# Side chain by side chain: a minibinder for a MarR family regulator

The target is a DNA-binding MarR family transcriptional regulator from Nocardioides.

Target sequence: MALVHTGDRLLALIDQALRHHRLSRAGREALAVLDGAGQPLSPTAIAERLIVTTASITSLLDTLERRGLVERRPDPTDRRRLLIVITQDGKAIVDQFLPEVVALQTAALATLTEPQRRQLVELLATVGATMTTLDADEVIRAVAPRGVPRRV

Starting minibinder, 68 residues: SDRAKEIAIEAARPFLPEEDADEIERIFREGDVSEADIATASKVLYHVGLDPEAARRLLERLRRRFRQ

Backbone model:
């Protein structure tokens, strides 16, 4: 409860504080991914790098393109495919909101002592590493009702 | 504020080589830091756990800005 609830509250705080940029969480992440990559990316490569799940990468990119924050360009290795390039306006808005995100995350930790902050970061890193190797289907199967046939 | 920057760097330290974290901290404490430099440093801190190559590239850009 505490881990999930606190995480969701932080994300909601950031979303509310940054709503004047008129970008969804997925939109902010896509722009940050493109800006950080420093090169054009396929829609699939962007979607794979997002933390938040989006229902449609195409719809997200259409929204960003309509705002002039990204452009579509032909893929030089396969002209049937398009690559996404962040525009100068897209870079400018990332330069505005990323410091705000970092500041809000930092402010959320401000009431902790320095040792408490270090311990929290270490514990979260440990839990995160566990999730990287976690087999969710195996865990769920372990709580399956008796008598349910197990497939190989 | 300088306190907020210090906390952000400490939060990111487990995801960076020690020398890189120390360098970002030194730049913020000692450098004549512009808004563009803050944005670049924020990008490093954002990407370090997600896209290490992007974080390294952005950190090198920051290093060049303050290298003499």
């Amino acid at each position: 409860m505490a881990l999930v609830h606190t995480g969701d509250r932080l994300l909601a705080l950031i979303d509310q504080a940054l709503r004047h940029h008129r970008l969804s969480r997925a939109g902010r992440e896509a722009l940050a991914v493109l800006d950080g990559a420093g090169q054009p990316l396929s829609p699939t490569a962007i979607a794979e790098r997002l933390i938040v799940t989006t229902a449609s990468i195409t719809s997200l990119l259409d929204t960003l393109e309509r705002r002039g924050l990204v452009e579509r360009r032909p893929d030089p290795t396969d002209r049937r495919r398009l690559l996404i390039v962040i525009t100068q306006d897209g870079k400018a808005i990332v330069d505005q909101f990323l410091p705000e995100v970092v500041a809000l995350q930092t402010a959320a930790l401000a009431t902790l002592t320095e040792p408490q902050r270090r311990q929290l970061v270490e514990l979260l890193a440990t839990v995160g590493a566990t999730m990287t190797t976690l087999d969710a289907d195996e865990v769920i199967r372990a709580v399956a009702p008796r008598g349910v046939p197990r497939r190989v | 504020s300088d306190r907020a920057k210090e906390i952000a760097i400490e939060a990111a330290r487990p995801f960076l080589p020690e020398e890189d974290a120390d360098e970002i901290e030194r730049i913020f404490r000692e450098g004549d830091v512009s808004e563009a430099d803050i944005a670049t440093a924020s990008k490093v801190l954002y990407h370090v756990g997600l896209d290490p190559e992007a974080a390294r590239r952005l950190l090198e850009r920051l290093r060049r800005r303050f290298r003499q």

All structures and outcomes here are computed predictions, and none has been tested at the bench.

## Helices 3 and 4

The first mutant carries A54P, in the binder's helix 4. Its predicted affinity is lower than that of the starting design, which serves as the reference until something improves on it. A54 rests against the target's G36, whereas the proline mutant has no reliable bound arrangement. Proline lacks the backbone NH that holds a helix together, so it may distort this close approach.

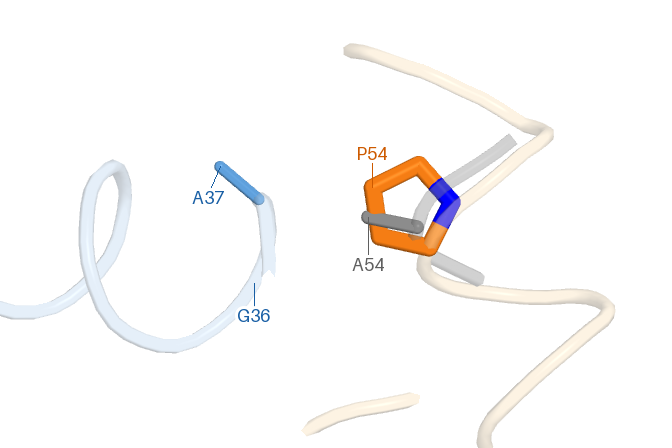
A54P beside target G36 and A37, with the old side chain in gray, the new one in orange and target residues in blue. Here and below, any dashes link polar atoms that lie close in one sampled model; a bond that most other predictions lack is treated as absent in the text.

A39Y, in helix 3, is predicted to destabilize the complex. The alanine lies against the target's D95, and with tyrosine there the binder's placement becomes uncertain. A rigid aromatic ring may be hard to fit where a methyl group sat.

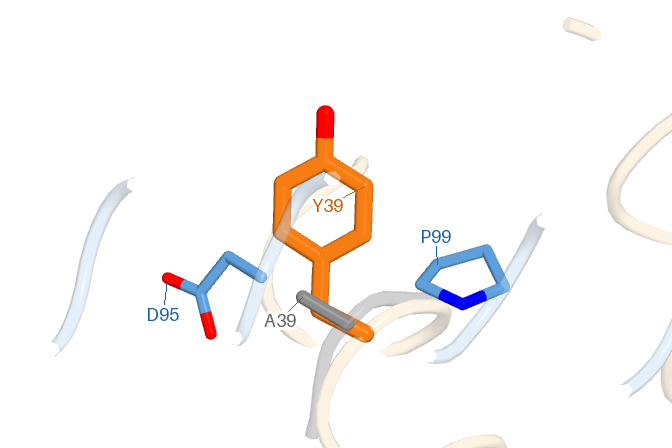
A39Y, shown with target D95 and P99.

One turn along the same helix, K43D brings a large predicted loss. The reference's lysine forms salt bridges with the target's D35 and D95 and leans on its L98. The mutant cannot be placed with confidence, but the chemistry suggests a cause: aspartate puts a negative charge among acidic residues that previously had a positive partner.

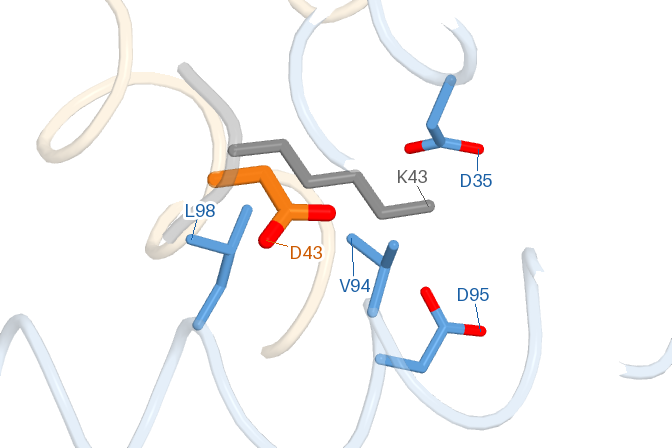
K43D laid onto the reference's pose, with target D35, V94, D95 and L98.

Next door, S42Y lowers predicted affinity. The small serine sits against the target's L98 and P99. No dependable pose emerges for the tyrosine mutant, so it is only a guess that this design struggles to adjust around the ring. The starting design remains the reference.

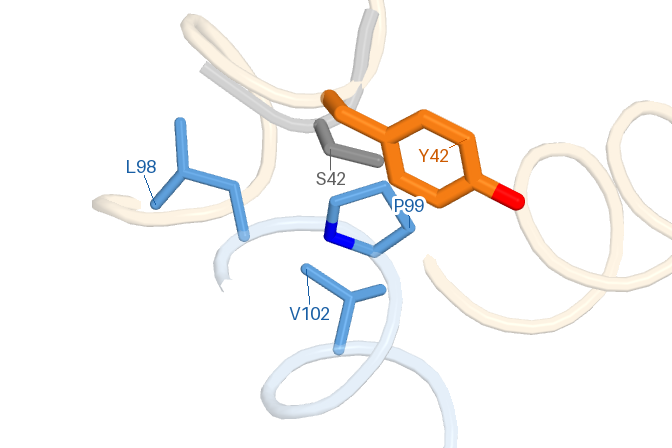
S42Y near target L98, P99 and V102.

## Along helix 1

I7L leaves predicted affinity about the same. The binder's I7 touches the target's T106 and R117, while leucine finds no consistent partner. Since those contacts can go at no clear cost, they probably contribute little here. Isoleucine stays.

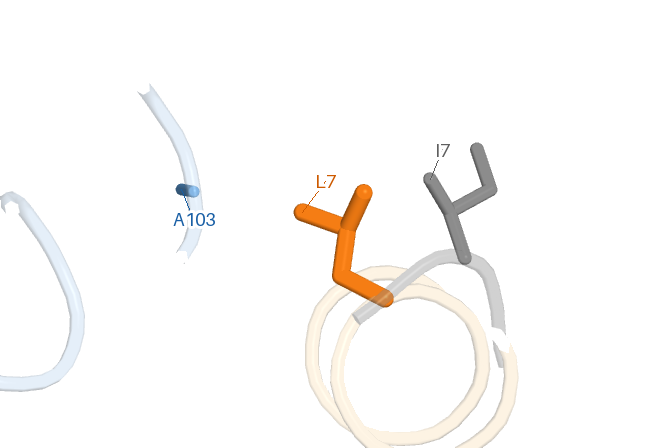
I7L with target A103, the old binder laid onto the new pose.

A11W yields neither a predicted gain nor a loss. Alanine only grazes the target's L109 and V121, and tryptophan settles against both, while the binder's R57 adds contact with target A37. The extra packing looks attractive, and the contacts do not explain why it brings no benefit. The substitution is set aside.

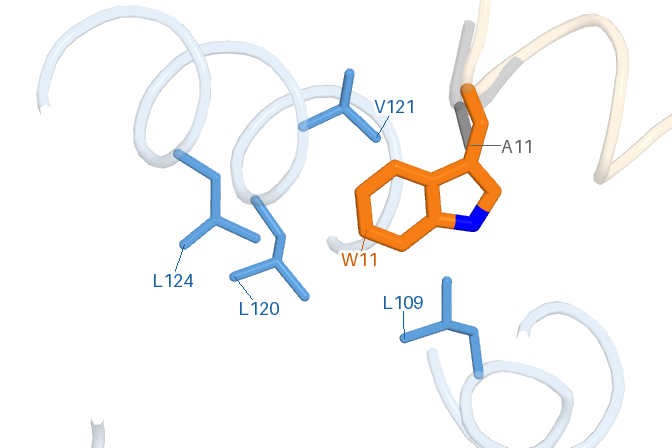
A11W among target L109, L120, V121 and L124.

P14I is predicted to stabilize the complex greatly. The proline lies against the target's V121, whereas isoleucine meets its L109 and R117. Nearby, binder F15 gains contact with target L109, and binder I7 lets go of target T106.

Two effects may be combined here. Isoleucine offers a branched hydrophobic surface suited to a leucine and the hydrocarbon stem of an arginine, and removing proline restores a backbone NH that could steady helix 1. This mutant cannot separate them. P14I is carried forward in the new reference.

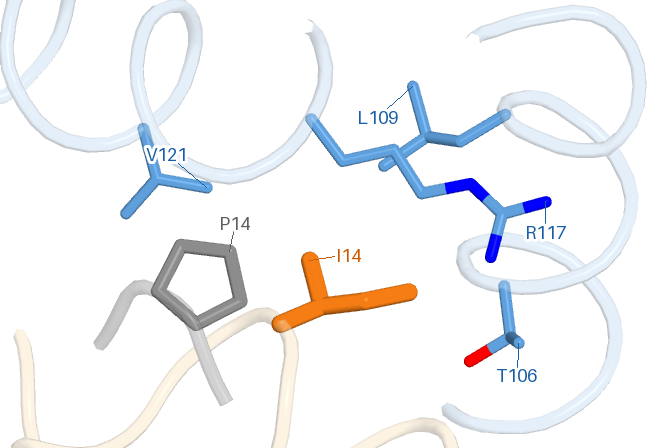
P14I with target T106, L109, R117 and V121, the old binder laid onto the new pose.

## Around the target's L98

On the P14I background, Y46W makes no appreciable difference to predicted affinity. The tyrosine, in helix 3, lies against the target's A32 and L98. Tryptophan keeps those partners and also reaches target E29. Either aromatic side chain seems able to cover this patch, and the reference retains tyrosine.

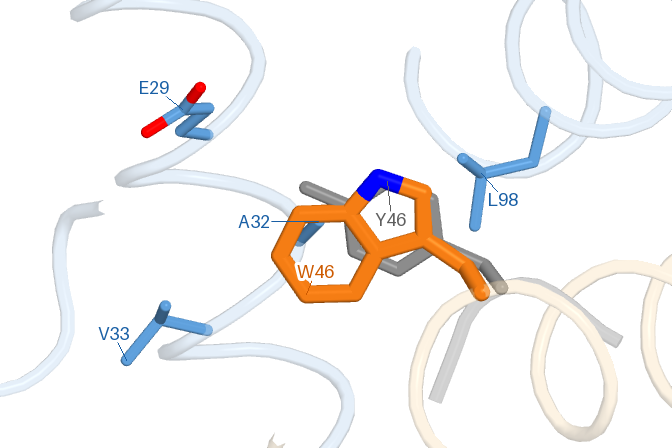
Y46W alongside target E29, A32, V33 and L98.

K43R comes out as a predicted loss. Like the reference's lysine, arginine forms salt bridges with the target's D35 and D95 and presses against its D35 and L98, so the contacts offer no explanation. Perhaps the broad, flat guanidinium group fits less comfortably than lysine's compact amine. Positive charge alone does not appear to be enough.

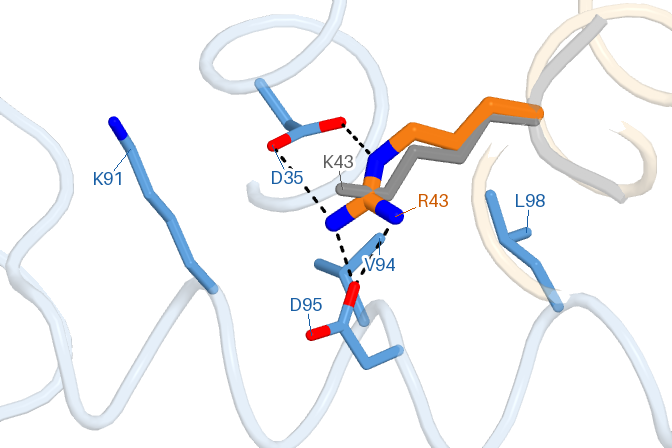
K43R with target D35, K91, V94, D95 and L98.

## Around the target's T106

With A11I, predicted affinity is far lower. In the current reference, A11 brushes the target's V102 and T106, and the isoleucine mutant has no trustworthy pose. Size alone is a poor explanation, since tryptophan was tolerated here in the starting design. Isoleucine branches right beside the backbone and may crowd this spot, or the position may have less room now that it faces different neighbors.

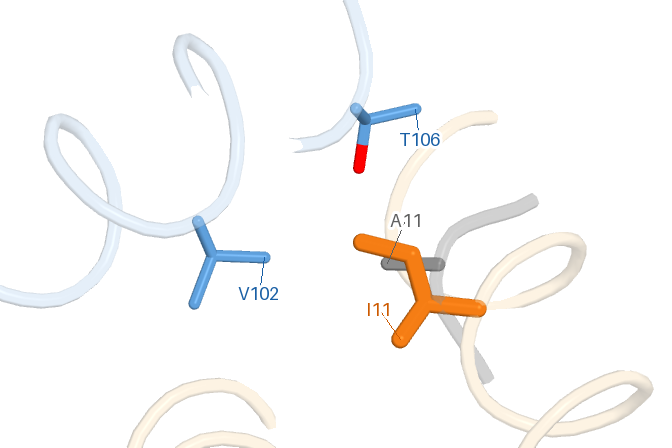
A11I next to target V102 and T106.

The mutant E10Y is predicted to destabilize the complex. In the reference, this helix 1 glutamate rests on the target's T106 and forms a salt bridge with its R117. Tyrosine touches both and makes a hydrogen bond to R117, but it carries no charge. The likely lesson is that a neutral hydrogen bond and added packing do not make up for the ion pair.

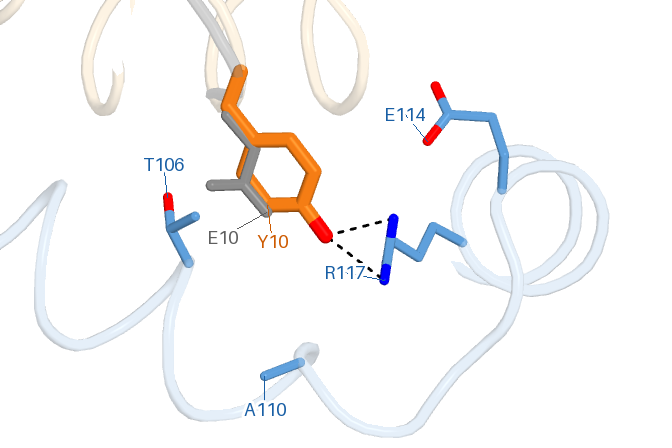
E10Y with target T106, A110, E114 and R117.

Predicted affinity holds roughly level with F15H. The binder's phenylalanine nestles against the target's Q105, L109 and V121, while the smaller, more polar histidine only skims Q105 and V121. That suggests the phenyl ring matters less than its contacts imply. With nothing gained, the reference keeps F15.

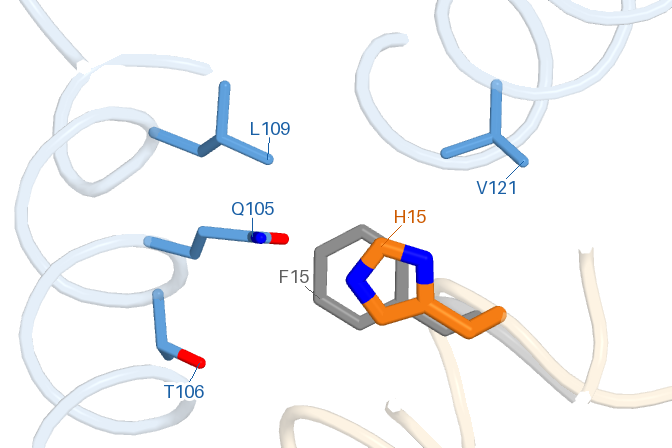
F15H near target Q105, T106, L109 and V121.

## Helix 3, from the target's V102 to its D35

S42Y, this time made alongside P14I, has no clear effect on predicted affinity. Serine touches the target's L98 and P99, and tyrosine shifts to P99 and V102. Other contacts rearrange too. The binder's Y46, H47 and L50 pick up packing with target V101, A32 and V33, respectively, while its F15, A39 and K43 give up packing with target L109, D95 and D35.

These changes may roughly cancel. The same substitution was a predicted loss in the starting design, so its effect seems to depend on the rest of the binder, perhaps because a better seated helix 1 lets the interface absorb the ring. Serine stays.

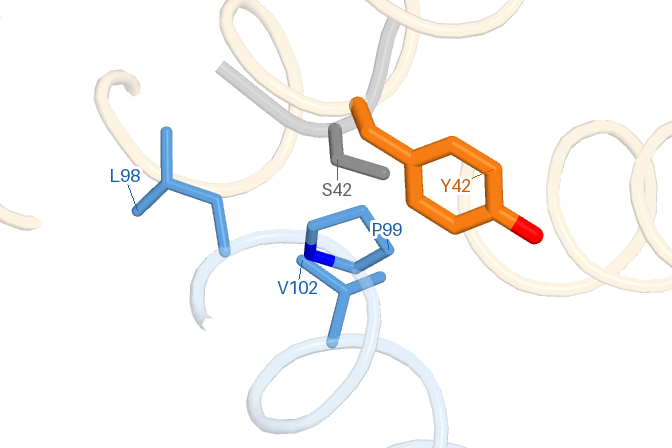
S42Y in the P14I design, with target L98, P99 and V102.

L45V gives a predicted gain. Leucine and valine both lie against the target's V102, and the only other change is that binder S42 loses contact with target L98. The contacts do not account for the improvement. One possibility is that the shorter side chain meets V102 with less crowding. The reference now carries P14I+L45V.

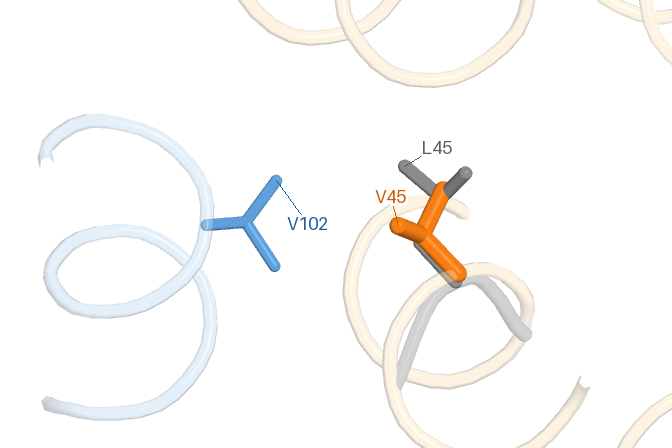
L45V opposite target V102.

Made in this reference, K43D is predicted to destabilize the complex severely. Aspartate still touches the target's L98, but the salt bridges to its D35 and D95 are gone, and the new carboxylate sits close to the like charge of D35. Added packing of binder S42 on target L98, and of binder H47 on target A32, does not compensate. A large predicted loss in both backgrounds supports the view that this acidic patch needs a positive partner.

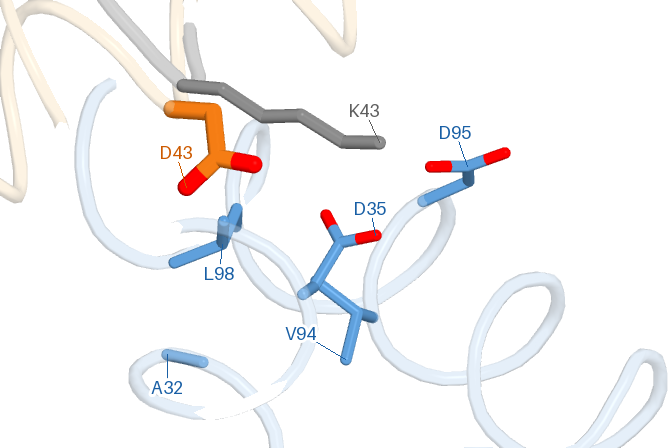
K43D in the P14I+L45V design, with target A32, D35, V94, D95 and L98.

## Beside the target's R118 and D95

R13V, in helix 1, leaves predicted affinity essentially unchanged. Arginine makes only glancing contact with the target's R118, and valine is similarly loose against its E114 and R118. Neither side chain is much engaged, which probably explains why a big change in length and charge matters so little. The substitution is not kept.

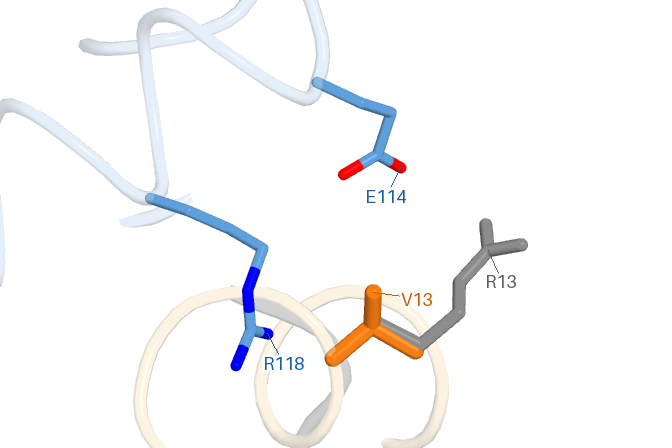
R13V near target E114 and R118.

A39M is predicted neither to stabilize nor to destabilize the complex. Methionine keeps alanine's contact with the target's D95 and extends to its P99, which binder S42 no longer touches. The binder's Y46, H47 and L50 gain packing with target V102, A32 and V33, respectively, to no net benefit. A flexible chain may fit where tyrosine's ring was unfavorable, although the two were tried in different backgrounds. Alanine is retained.

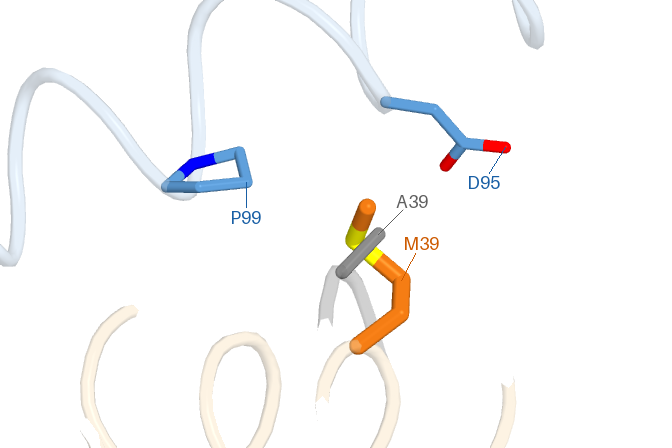
A39M beside target D95 and P99.

## The whole interface

The best design in the series is P14I+L45V. Its predicted affinity is far higher than the starting design's, and its interface is modelled with confidence.

Final sequence: SDRAKEIAIEAARIFLPEEDADEIERIFREGDVSEADIATASKVVYHVGLDPEAARRLLERLRRRFRQ

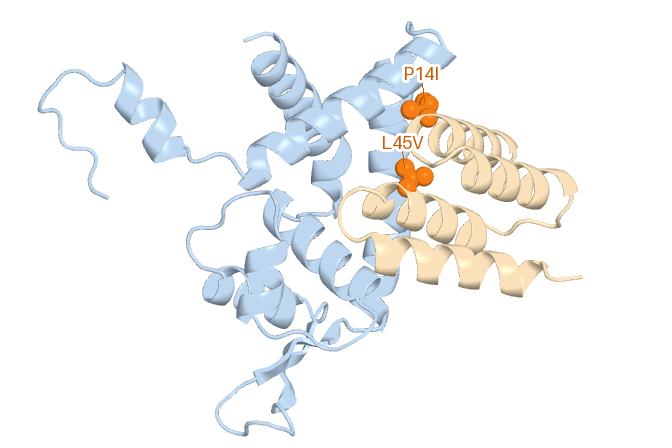
The final complex, with the target in pale blue, the binder in pale orange and the side chains changed by P14I+L45V as orange spheres.

On helix 3, the predictions favor lysine at position 43, paired with the target's D35 and D95. Aspartate there is a large predicted loss, and even arginine falls short. They prefer valine to leucine at position 45, against target V102, and accept either tyrosine or tryptophan at 46, over target A32 and L98. Small residues suffice at 39 and 42, where larger ones are neutral at best.

On helix 1, they favor isoleucine over proline at position 14, where it lies against target R117 in the final design, and glutamate at 10 to pair with that same arginine. Alanine is enough at 11, and isoleucine is best avoided there. Positions 7, 13 and 15 each tolerate the one alternative tried.

Toward helix 4, the binder's H47 hydrogen bonds to the backbone of target A32, its L50 rests on target I51, and its R57 hydrogen bonds to the backbone of target G36 and A37. These residues were never varied, so their importance is inferred from the structure alone. At position 54, against target G36, alanine is preferred to proline. Overall, the predictions favor matched charges, helices free of proline where they meet the target, and hydrophobic side chains of modest size, with no reward for bulk that simply touches more of the surface.